Engineer: The site on bacterial transcription elongation factor GreA mixes acidic side chains with exposed hydrophobic ones, so an antibody must cover greasy surface while compensating any carboxylates it takes out of water.

The target is: MIDVTKMPNNGRVIFGATVTVLNLDSDEEQTYRIVGDDEADFKQNLISVNSPIARGLIGKEEDDVVVIKTPGGEVEFEVIKVEYL

The starting antibody Fv is: VH: QVQLVESGPGLVQPSQSLSITCTVSGFSLSDVNIHWVRQSPGKGLEWLGVIHLGGVTRYNAAFISRLSITKDNSKSQVFFKMNSLQPNDTAVYYCDRILYTEQIEDYWGQGTLVTVSA VL: DVLMTQSPLSLPVSLGDQASISCRSSQTFLDINGDTHLEWYLQKPGQSPKLLIYKVSNRYYGVPDRFSGSGSGTDFTLKISRVEAEDLGVYYCFQRSSGSRTFGGGTKLEIK

Structure prediction before any mutation:
Amino acid sequence: MIDVTKMPNNGRVIFGATVTVLNLDSDEEQTYRIVGDDEADFKQNLISVNSPIARGLIGKEEDDVVVIKTPGGEVEFEVIKVEYL
Amino acid sequence: QVQLVESGPGLVQPSQSLSITCTVSGFSLSDVNIHWVRQSPGKGLEWLGVIHLGGVTRYNAAFISRLSITKDNSKSQVFFKMNSLQPNDTAVYYCDRILYTEQIEDYWGQGTLVTVSA
Amino acid sequence: DVLMTQSPLSLPVSLGDQASISCRSSQTFLDINGDTHLEWYLQKPGQSPKLLIYKVSNRYYGVPDRFSGSGSGTDFTLKISRVEAEDLGVYYCFQRSSGSRTFGGGTKLEIK
């Protein structure tokens, strides 16, 4: 797996990235870290790379707006900040 | 000092458009969401819409056909425009700065009265 | 839209009394994370509304601990354990959900 702390941050969401999004439906900022299935813990904002949210965010850049379909419904996020921590 | 000041026309004739400017100071407009709310004797408080920090807007479904919110971050101004006003649009119009983060910050302007003549 | 109904419309109290204000929604309004975005605002005479409570029970910065919010589903309550003169005014509940934002009709807290 990629160690994002060794990569220049070009603002693109990749595995291991820490992503701050604005939920355009709730007006709430949320920060997620994209991790493997074994590390996922939604209560700690560690989302599986295979989750609907992470799949929608991978490959996106700061300022992108994405629509994500989840079992709980549709949500729009704006990508505010991408960090490789 | 965080401050929001609404500037509007005061009096509007029926079927005309309303333009209100909210001028923000003390913070960057690119870091916050700006909501618009009105208060009238007949309907109390009504949420009208929001422009988010990144410029994306959402509108109350009852107003979406006649409401437009835009902003200019460099001028620290948010522009509220509503078309086809009628007497029941008479209200105090507020802009409200809020961003739902770990440290929520909520600030309201003092409001501007808009009267639509009967 | 999610409709918000407050009761009572007017709540006369004596200073030092406990006050309880009810807000009922027409349906549940959970976001995709399971959070309920229910807020309480106070509008004092001649002033703009001020945020008191967010996410049902969290006090906004500077709000005294005599204010408490509670509830779930469609039923929500704001309590003031010991009413002070500065607490007088109109209280509004407010919901934020998928594309919907609605205020309750207000509850006026006033001296008997």
């Amino acid at each position: 797996m990629i160690d994002v702390t060794k990569m220049p941050n070009n603002g693109r969401v990749i595995f291991g990235a820490t992503v701050t999004v604005l939920n355009l439906d709730s007006d709430e900022e949320q920060t997620y870290r994209i991790v493997g299935d074994d590390e996922a813990d939604f209560k700690q904002n560690l989302i599986s790379v295979n989750s609907p949210i992470a799949r929608g965010l991978i490959g996106k850049e700061e300022d992108d707006v994405v629509v994500i379909k989840t079992p709980g419904g549709e949500v729009e996020f704006e990508v505010i900040k991408v960090e490789y921590l | 000092q965080v401050q929001l000041v609404e500037s509007g026309p005061g009096l509007v004739q029926p079927s005309q458009s309303l333009s209100i400017t909210c001028t923000v100071s003390g913070f960057s407009l690119s870091d916050v969401n700006i909501h618009w709310v009105r208060q009238s004797p007949g309907k109390g408080l009504e949420w009208l819409g929001v422009i988010h920090l990144g410029g994306v807007t959402r509108y109350n479904a009852a107003f979406i056909s006649r409401l437009s919110i835009t902003k200019d971050n460099s001028k620290s101004q948010v522009f509220f425009k509503m078309n086809s006003l009628q007497p029941n649009d008479t209200a105090v119009y507020y802009c409200d700065r809020i961003l739902y983060t770990e440290q929520i910050e909520d600030y309201w302007g003092q409001g501007t009265l808009v009267t639509v003549s009967a | 839209d999610v409709l918000m109904t407050q009761s009572p419309l007017s709540l006369p109290v004596s200073l030092g009394d406990q006050a309880s204000i009810s807000c009922r929604s027409s349906q549940t309004f959970l976001d995709i994370n399971g959070d309920t975005h229910l807020e309480w605002y106070l509008q004092k005479p001649g002033q703009s509304p001020k945020l008191l409570i967010y996410k049902v029970s969290n006090r906004y910065y500077g709000v005294p601990d005599r204010f408490s919010g509670s509830g779930s589903g469609t039923d929500f309550t704001l309590k003031i354990s010991r009413v002070e003169a500065e607490d007088l005014g109109v209280y509004y509940c407010f919901q934020r959900s998928s594309g919907s934002r609605t205020f309750g009709g207000g509850t006026k807290l006033e001296i008997k």

Analyst: All structures and binding outcomes here are computed predictions, not measurements. Numbering runs sequentially along each chain, without an antibody scheme.

Engineer: What does light-chain R101K do in the first round?

Analyst: It ranks better and becomes the current lead. In CDR-L3, lysine keeps arginine's hydrogen bond to the target's Asp25 backbone but loses its salt bridge to Asp27. Heavy-chain Asn33, His35 and Tyr100 gain hydrogen bonds to target Asp27, which may compensate.

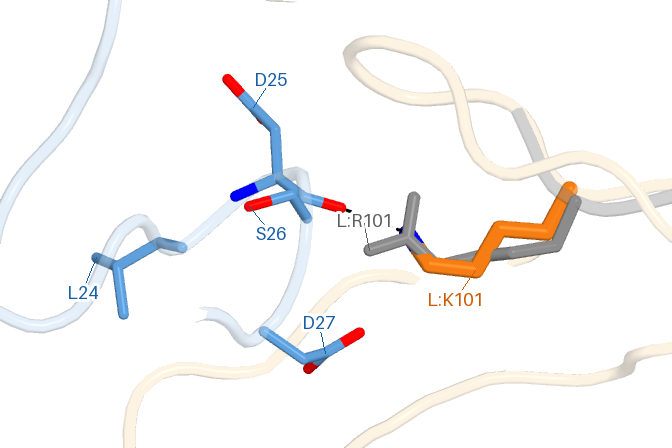
Light-chain R101K, old side chain gray and new orange, with target Leu24 through Asp27 in blue. Here and below, any dashes link polar atoms that lie close in one sampled model; the text counts only contacts that most of the models share.

Engineer: And light-chain R96Y, in the same loop?

Analyst: It is inferior by the score and is dropped. Tyrosine still rests against target Ser26 but cannot replace arginine's salt bridge to Asp27, suggesting that positive charge matters here.

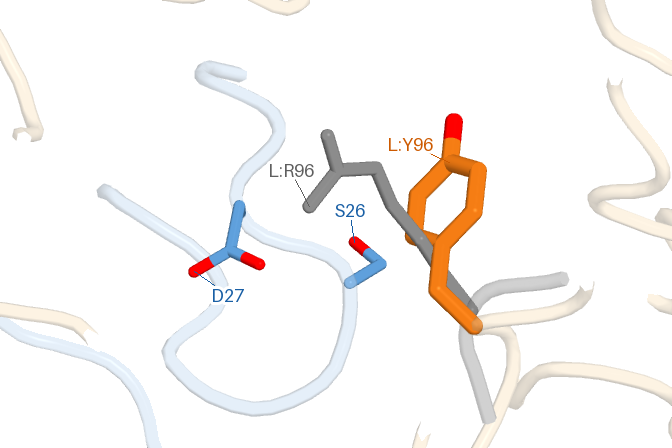
Light-chain R96Y with target Ser26 and Asp27.

Engineer: How does light-chain H37Y fare?

Analyst: It is predicted to boost binding and is kept. In CDR-L1, histidine meets target Ser26, while the longer tyrosine also reaches Glu28. Light-chain Arg96 gains a salt bridge to target Glu28, and heavy-chain Arg58 one to target Asp25, although the first round's new hydrogen bonds disappear.

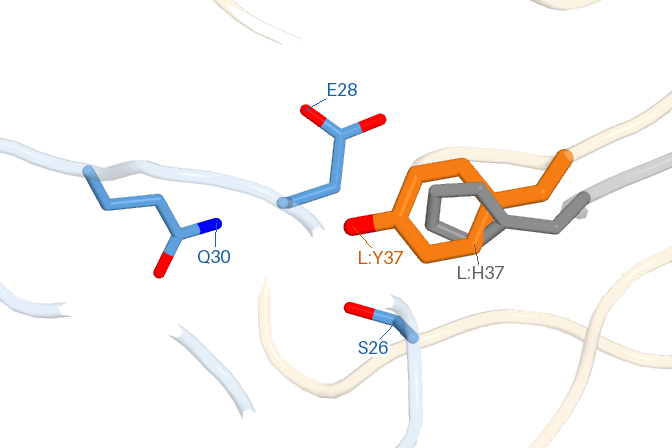
Light-chain H37Y with target Ser26, Glu28 and Gln30.

Engineer: What about light-chain S97V?

Analyst: It ranks worse, so serine stays. This CDR-L3 serine only grazes target Asp25, and valine makes no lasting contact, a difference that explains little.

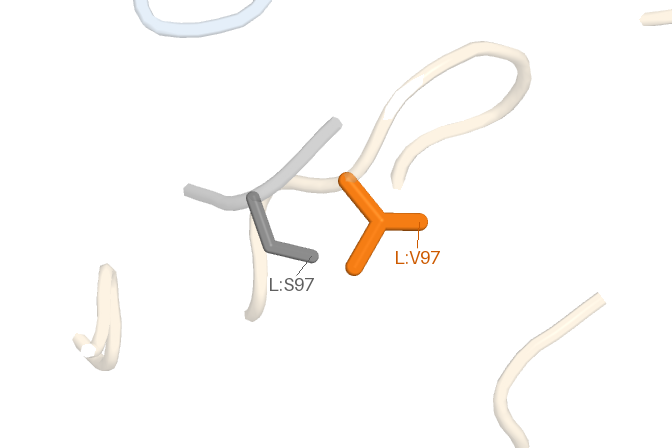
Light-chain S97V, with no target residue near enough to draw.

Engineer: What comes of heavy-chain L99K with light-chain N33L/S98K?

Analyst: The set is superior by the score and becomes the current lead. In CDR-H3, Lys99 forms a salt bridge with target Glu29, which leucine did not engage. Light-chain residue 33 trades contacts with target Gln30 and Phe42 for glancing ones with Asn23, Tyr32, Ile53 and Phe77, while light-chain Lys98 stays clear of the target. The new charge pair is a plausible cause, but the mutations arrive together.

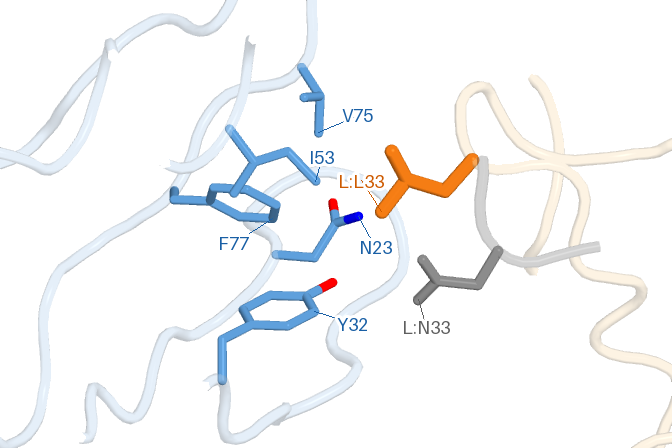
Light-chain N33L, the old binder overlaid on the new pose, with target Asn23, Tyr32, Ile53 and Phe77.

Engineer: And heavy-chain N33Y/L53Y/G54F?

Analyst: It ranks far worse and is discarded. The rings add contacts: Tyr33 with target Leu22 and Asp27, Tyr53 with target Glu29 and Ile80, and Phe54 with target Asp63, Glu78 and Ile80. However, heavy-chain residue 53 leaves target Leu22, and heavy-chain Lys99 loses its salt bridge. The bulk may displace more useful interactions.

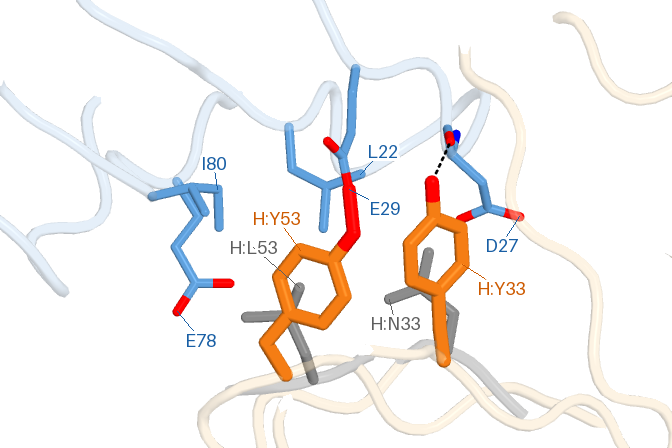
Heavy-chain N33Y/L53Y with target Leu22, Asp27, Glu29 and Ile80.

Engineer: How about heavy-chain K99L/Y100F with light-chain L33N?

Analyst: This is predicted to diminish binding and is not kept. The heavy chain loses both its salt bridge and its backbone hydrogen bond to target Glu29. Light-chain Asn33 bonds to target Gln30 and Tyr32, apparently without making up the loss.

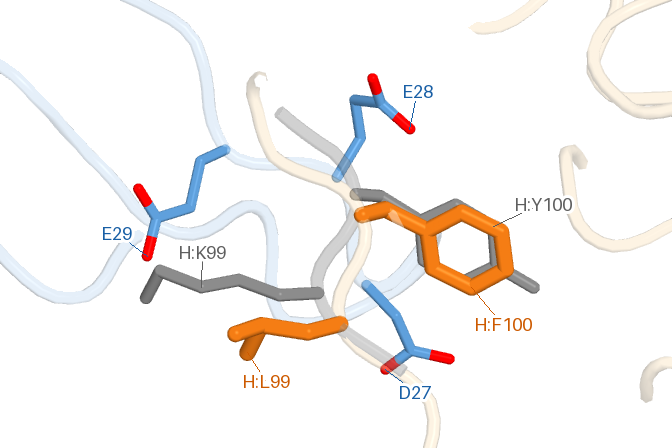
Heavy-chain K99L/Y100F with target Asp27, Glu28 and Glu29.

Engineer: What does heavy-chain I98S do?

Analyst: It ranks worse, so isoleucine stays. Neither residue holds a target contact; an effect on the shape of CDR-H3 is only a guess.

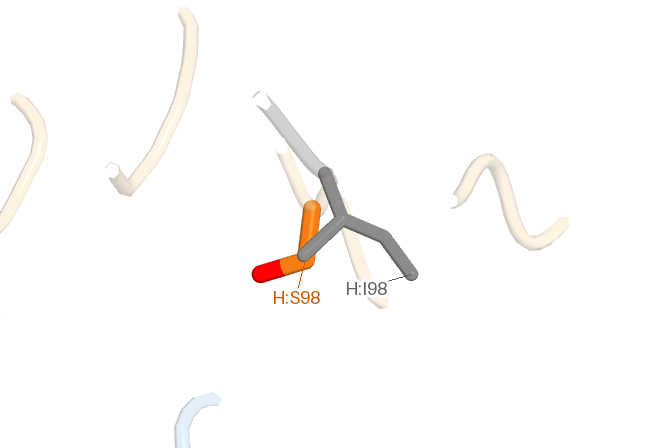
Heavy-chain I98S, with no target residue within drawing range.

Engineer: And heavy-chain N33G with light-chain L33Y/K101T?

Analyst: By the score it is inferior, and the current lead stands. Light-chain Tyr33 lies against target Gln30, Phe42 and Ile53, while heavy-chain Gly33 gives up faint contacts. Light-chain Thr101 loses the hydrogen bond to target Asp25 and the Asp27 salt bridge that lysine has by now recovered. Removing a cation beside these acids probably hurts.

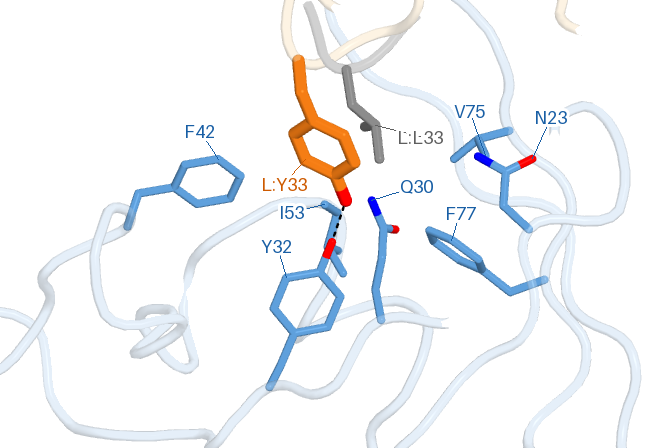
Light-chain L33Y with target Gln30, Tyr32, Phe42 and Ile53.

Engineer: What follows from heavy-chain Y100H with light-chain D35G/Y37R?

Analyst: It is predicted to diminish binding greatly and is dropped. Heavy-chain His100 keeps tyrosine's contacts, light-chain Gly35 loses a faint touch on target Gln30, and light-chain Arg37 pairs with target Glu28. But light-chain Asp31 now sits near that same acid, and light-chain Ile32 leaves target Gly72 and Gly73, suggesting that CDR-L1 fits less well.

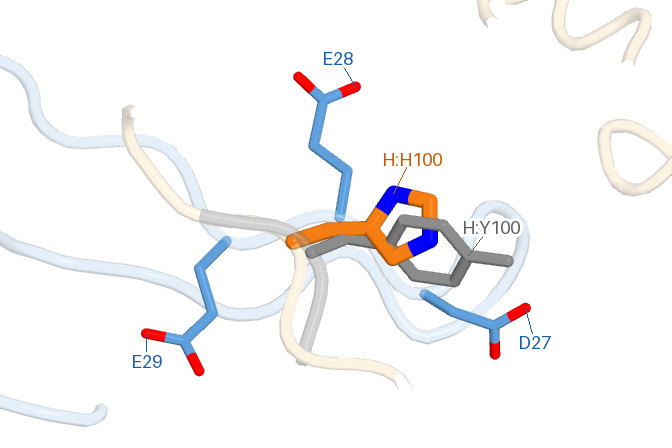
Heavy-chain Y100H with target Asp27, Glu28 and Glu29.

Engineer: And heavy-chain Y100F/D106L with light-chain L33F?

Analyst: The combination ranks worse and is set aside. Light-chain Phe33 settles against target Ile53 and Phe77, but heavy-chain Phe100 loses target Glu28, and packing on target Leu22 and Ser26 thins elsewhere. Heavy-chain residue 106 has no stable contact either way. No single mutation can be blamed.

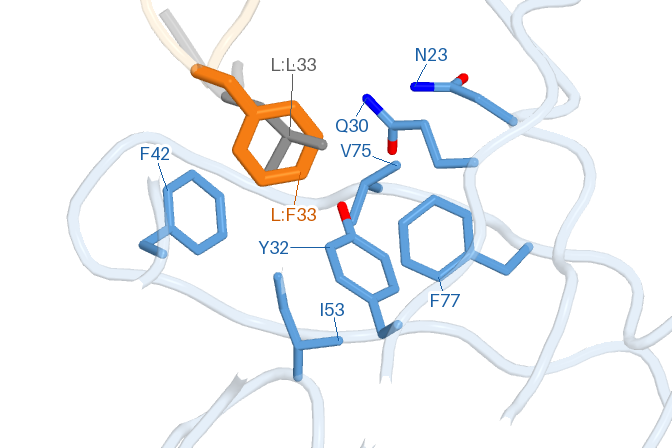
Light-chain L33F with target Tyr32, Ile53 and Phe77.

Engineer: How does light-chain G99A compare?

Analyst: It is inferior by the score, so glycine remains. Alanine brushes target Asp25, which glycine does not, and light-chain Ile32 gains target Thr70. These contacts do not explain the decline.

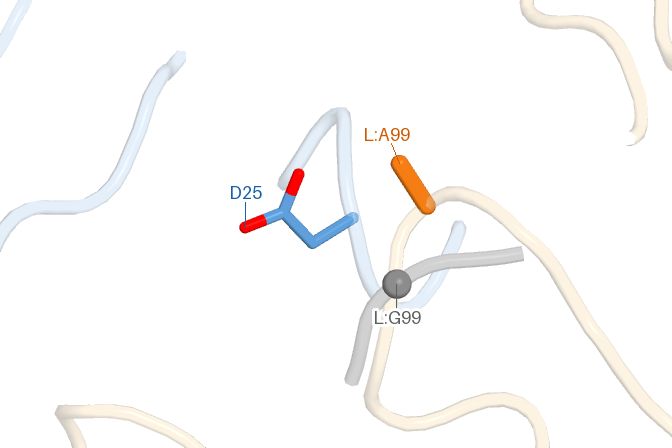
Light-chain G99A, the old binder overlaid on the new pose, with target Asp25.

Engineer: What about heavy-chain N33M?

Analyst: It ranks worse and is dropped. Methionine in CDR-H1 presses on target Leu22 and Asp27, which asparagine only skims. Yet heavy-chain Leu53 loses target Leu22 and heavy-chain Lys99 loses its salt bridge, so the larger residue may crowd its neighbors.

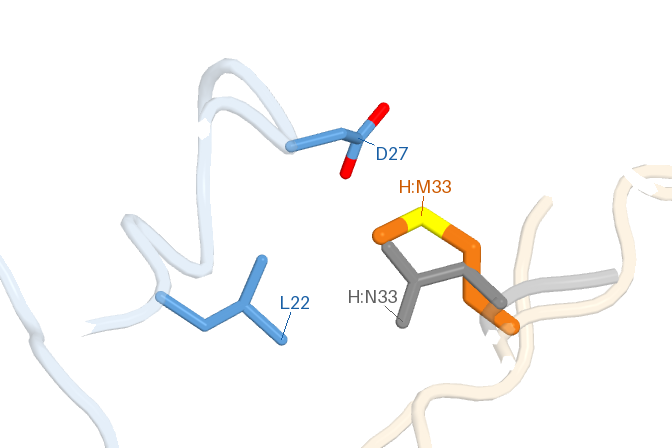
Heavy-chain N33M with target Leu22 and Asp27.

Engineer: And heavy-chain E102D with light-chain I32V/D35N?

Analyst: This round is predicted to boost binding and gives the current lead. Light-chain Val32 keeps isoleucine's contacts with target Gly72, Gly73 and Val75 and adds Glu74. Neither heavy-chain Asp102 nor light-chain Asn35 holds the target, though D35N removes a negative charge near an acidic surface. Either packing or charge could contribute.

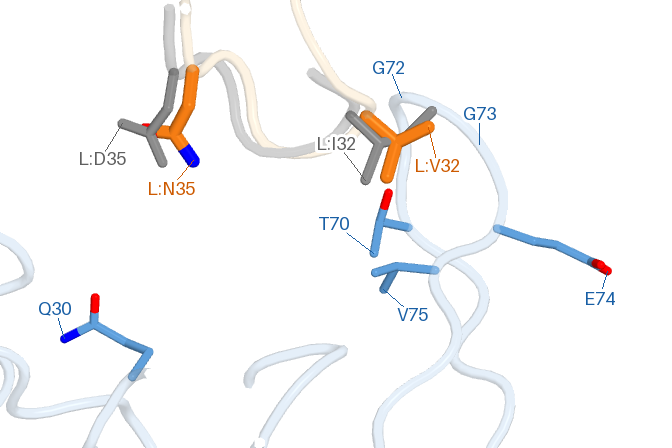
Light-chain I32V/D35N with target Gln30 and Gly72 through Val75.

Engineer: What does heavy-chain Y100G do?

Analyst: It ranks far worse, and tyrosine stays. Glycine loses the packing on target Asp27 and Glu28 and the backbone hydrogen bond to Glu29. A substantial side chain probably helps hold CDR-H3 against this strand.

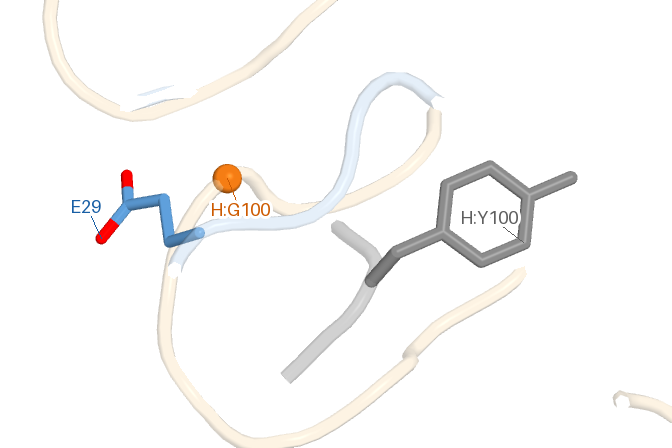
Heavy-chain Y100G, the old binder overlaid on the new pose, with target Glu29.

Engineer: And heavy-chain T101A?

Analyst: It is about level by the score and is not adopted. Both residues lean on target Glu29, so threonine's hydroxyl appears dispensable.

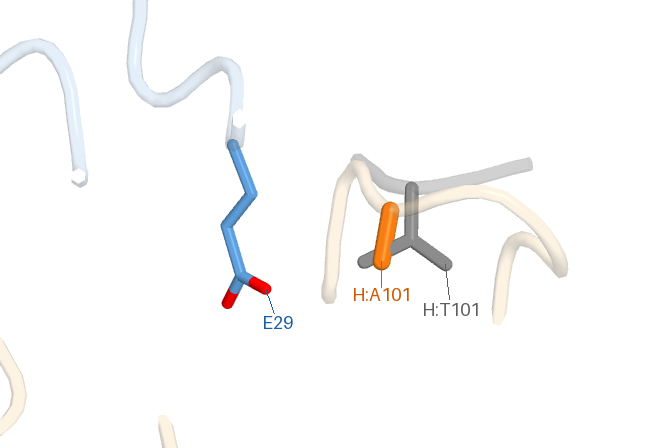
Heavy-chain T101A with target Glu29.

Engineer: How does heavy-chain Y100I fare?

Analyst: It ranks about the same, leaving the current lead in place. Isoleucine preserves the packing on target Asp27 and Glu28 and the backbone bond to Glu29, suggesting that an aromatic ring is optional.

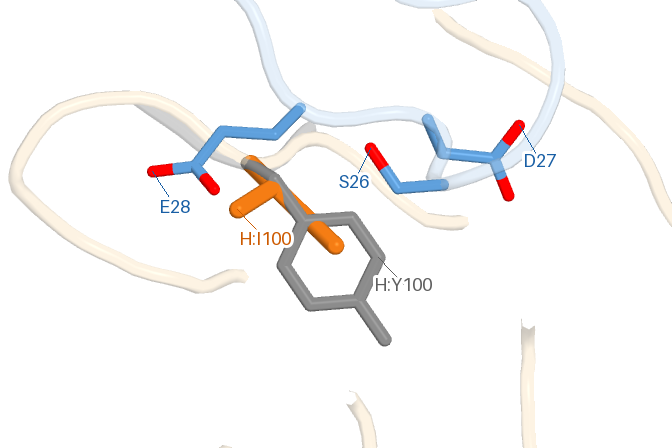
Heavy-chain Y100I with target Ser26, Asp27 and Glu28.

Engineer: Which design is best overall?

Analyst: The one carrying heavy-chain L99K/E102D and light-chain I32V/N33L/D35N/H37Y/S98K/R101K. It ranks far better than the start, with a confidently predicted interface.

Its sequence is: VH: QVQLVESGPGLVQPSQSLSITCTVSGFSLSDVNIHWVRQSPGKGLEWLGVIHLGGVTRYNAAFISRLSITKDNSKSQVFFKMNSLQPNDTAVYYCDRIKYTDQIEDYWGQGTLVTVSA VL: DVLMTQSPLSLPVSLGDQASISCRSSQTFLDVLGNTYLEWYLQKPGQSPKLLIYKVSNRYYGVPDRFSGSGSGTDFTLKISRVEAEDLGVYYCFQRSKGSKTFGGGTKLEIK

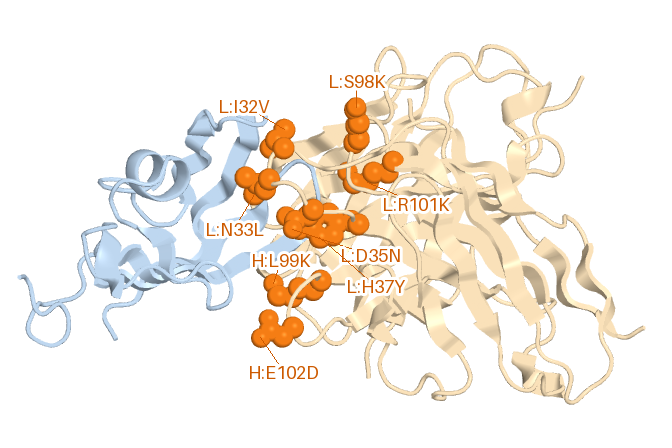
The final complex, target pale blue and binder pale orange, with side chains that differ from the start as orange spheres.

Engineer: What does this target want from a binder?

Analyst: The predictions favor cations placed against its acids. Heavy-chain Arg58 pairs with target Asp25 and Glu76, heavy-chain Lys99 with target Glu29, light-chain Lys101 with target Asp27, and light-chain Lys55 and Arg96 with target Glu28.

They also favor well-fitted packing. Heavy-chain His52, Leu53 and Val56 cover the patch formed by target Leu22, Leu24 and Ile80. Light-chain Tyr37 spans target Ser26 and Glu28, and light-chain Val32 meets target Gly72 through Val75. Tyrosine or isoleucine suits heavy-chain position 100, where the two backbones pair.

They disfavor glycine there, removing the paired cations, and enlarging heavy-chain residue 33. Added contact often fails to pay when it costs a salt bridge, and even residues away from the target, such as heavy-chain Ile98 and light-chain Gly99, can matter to predicted binding.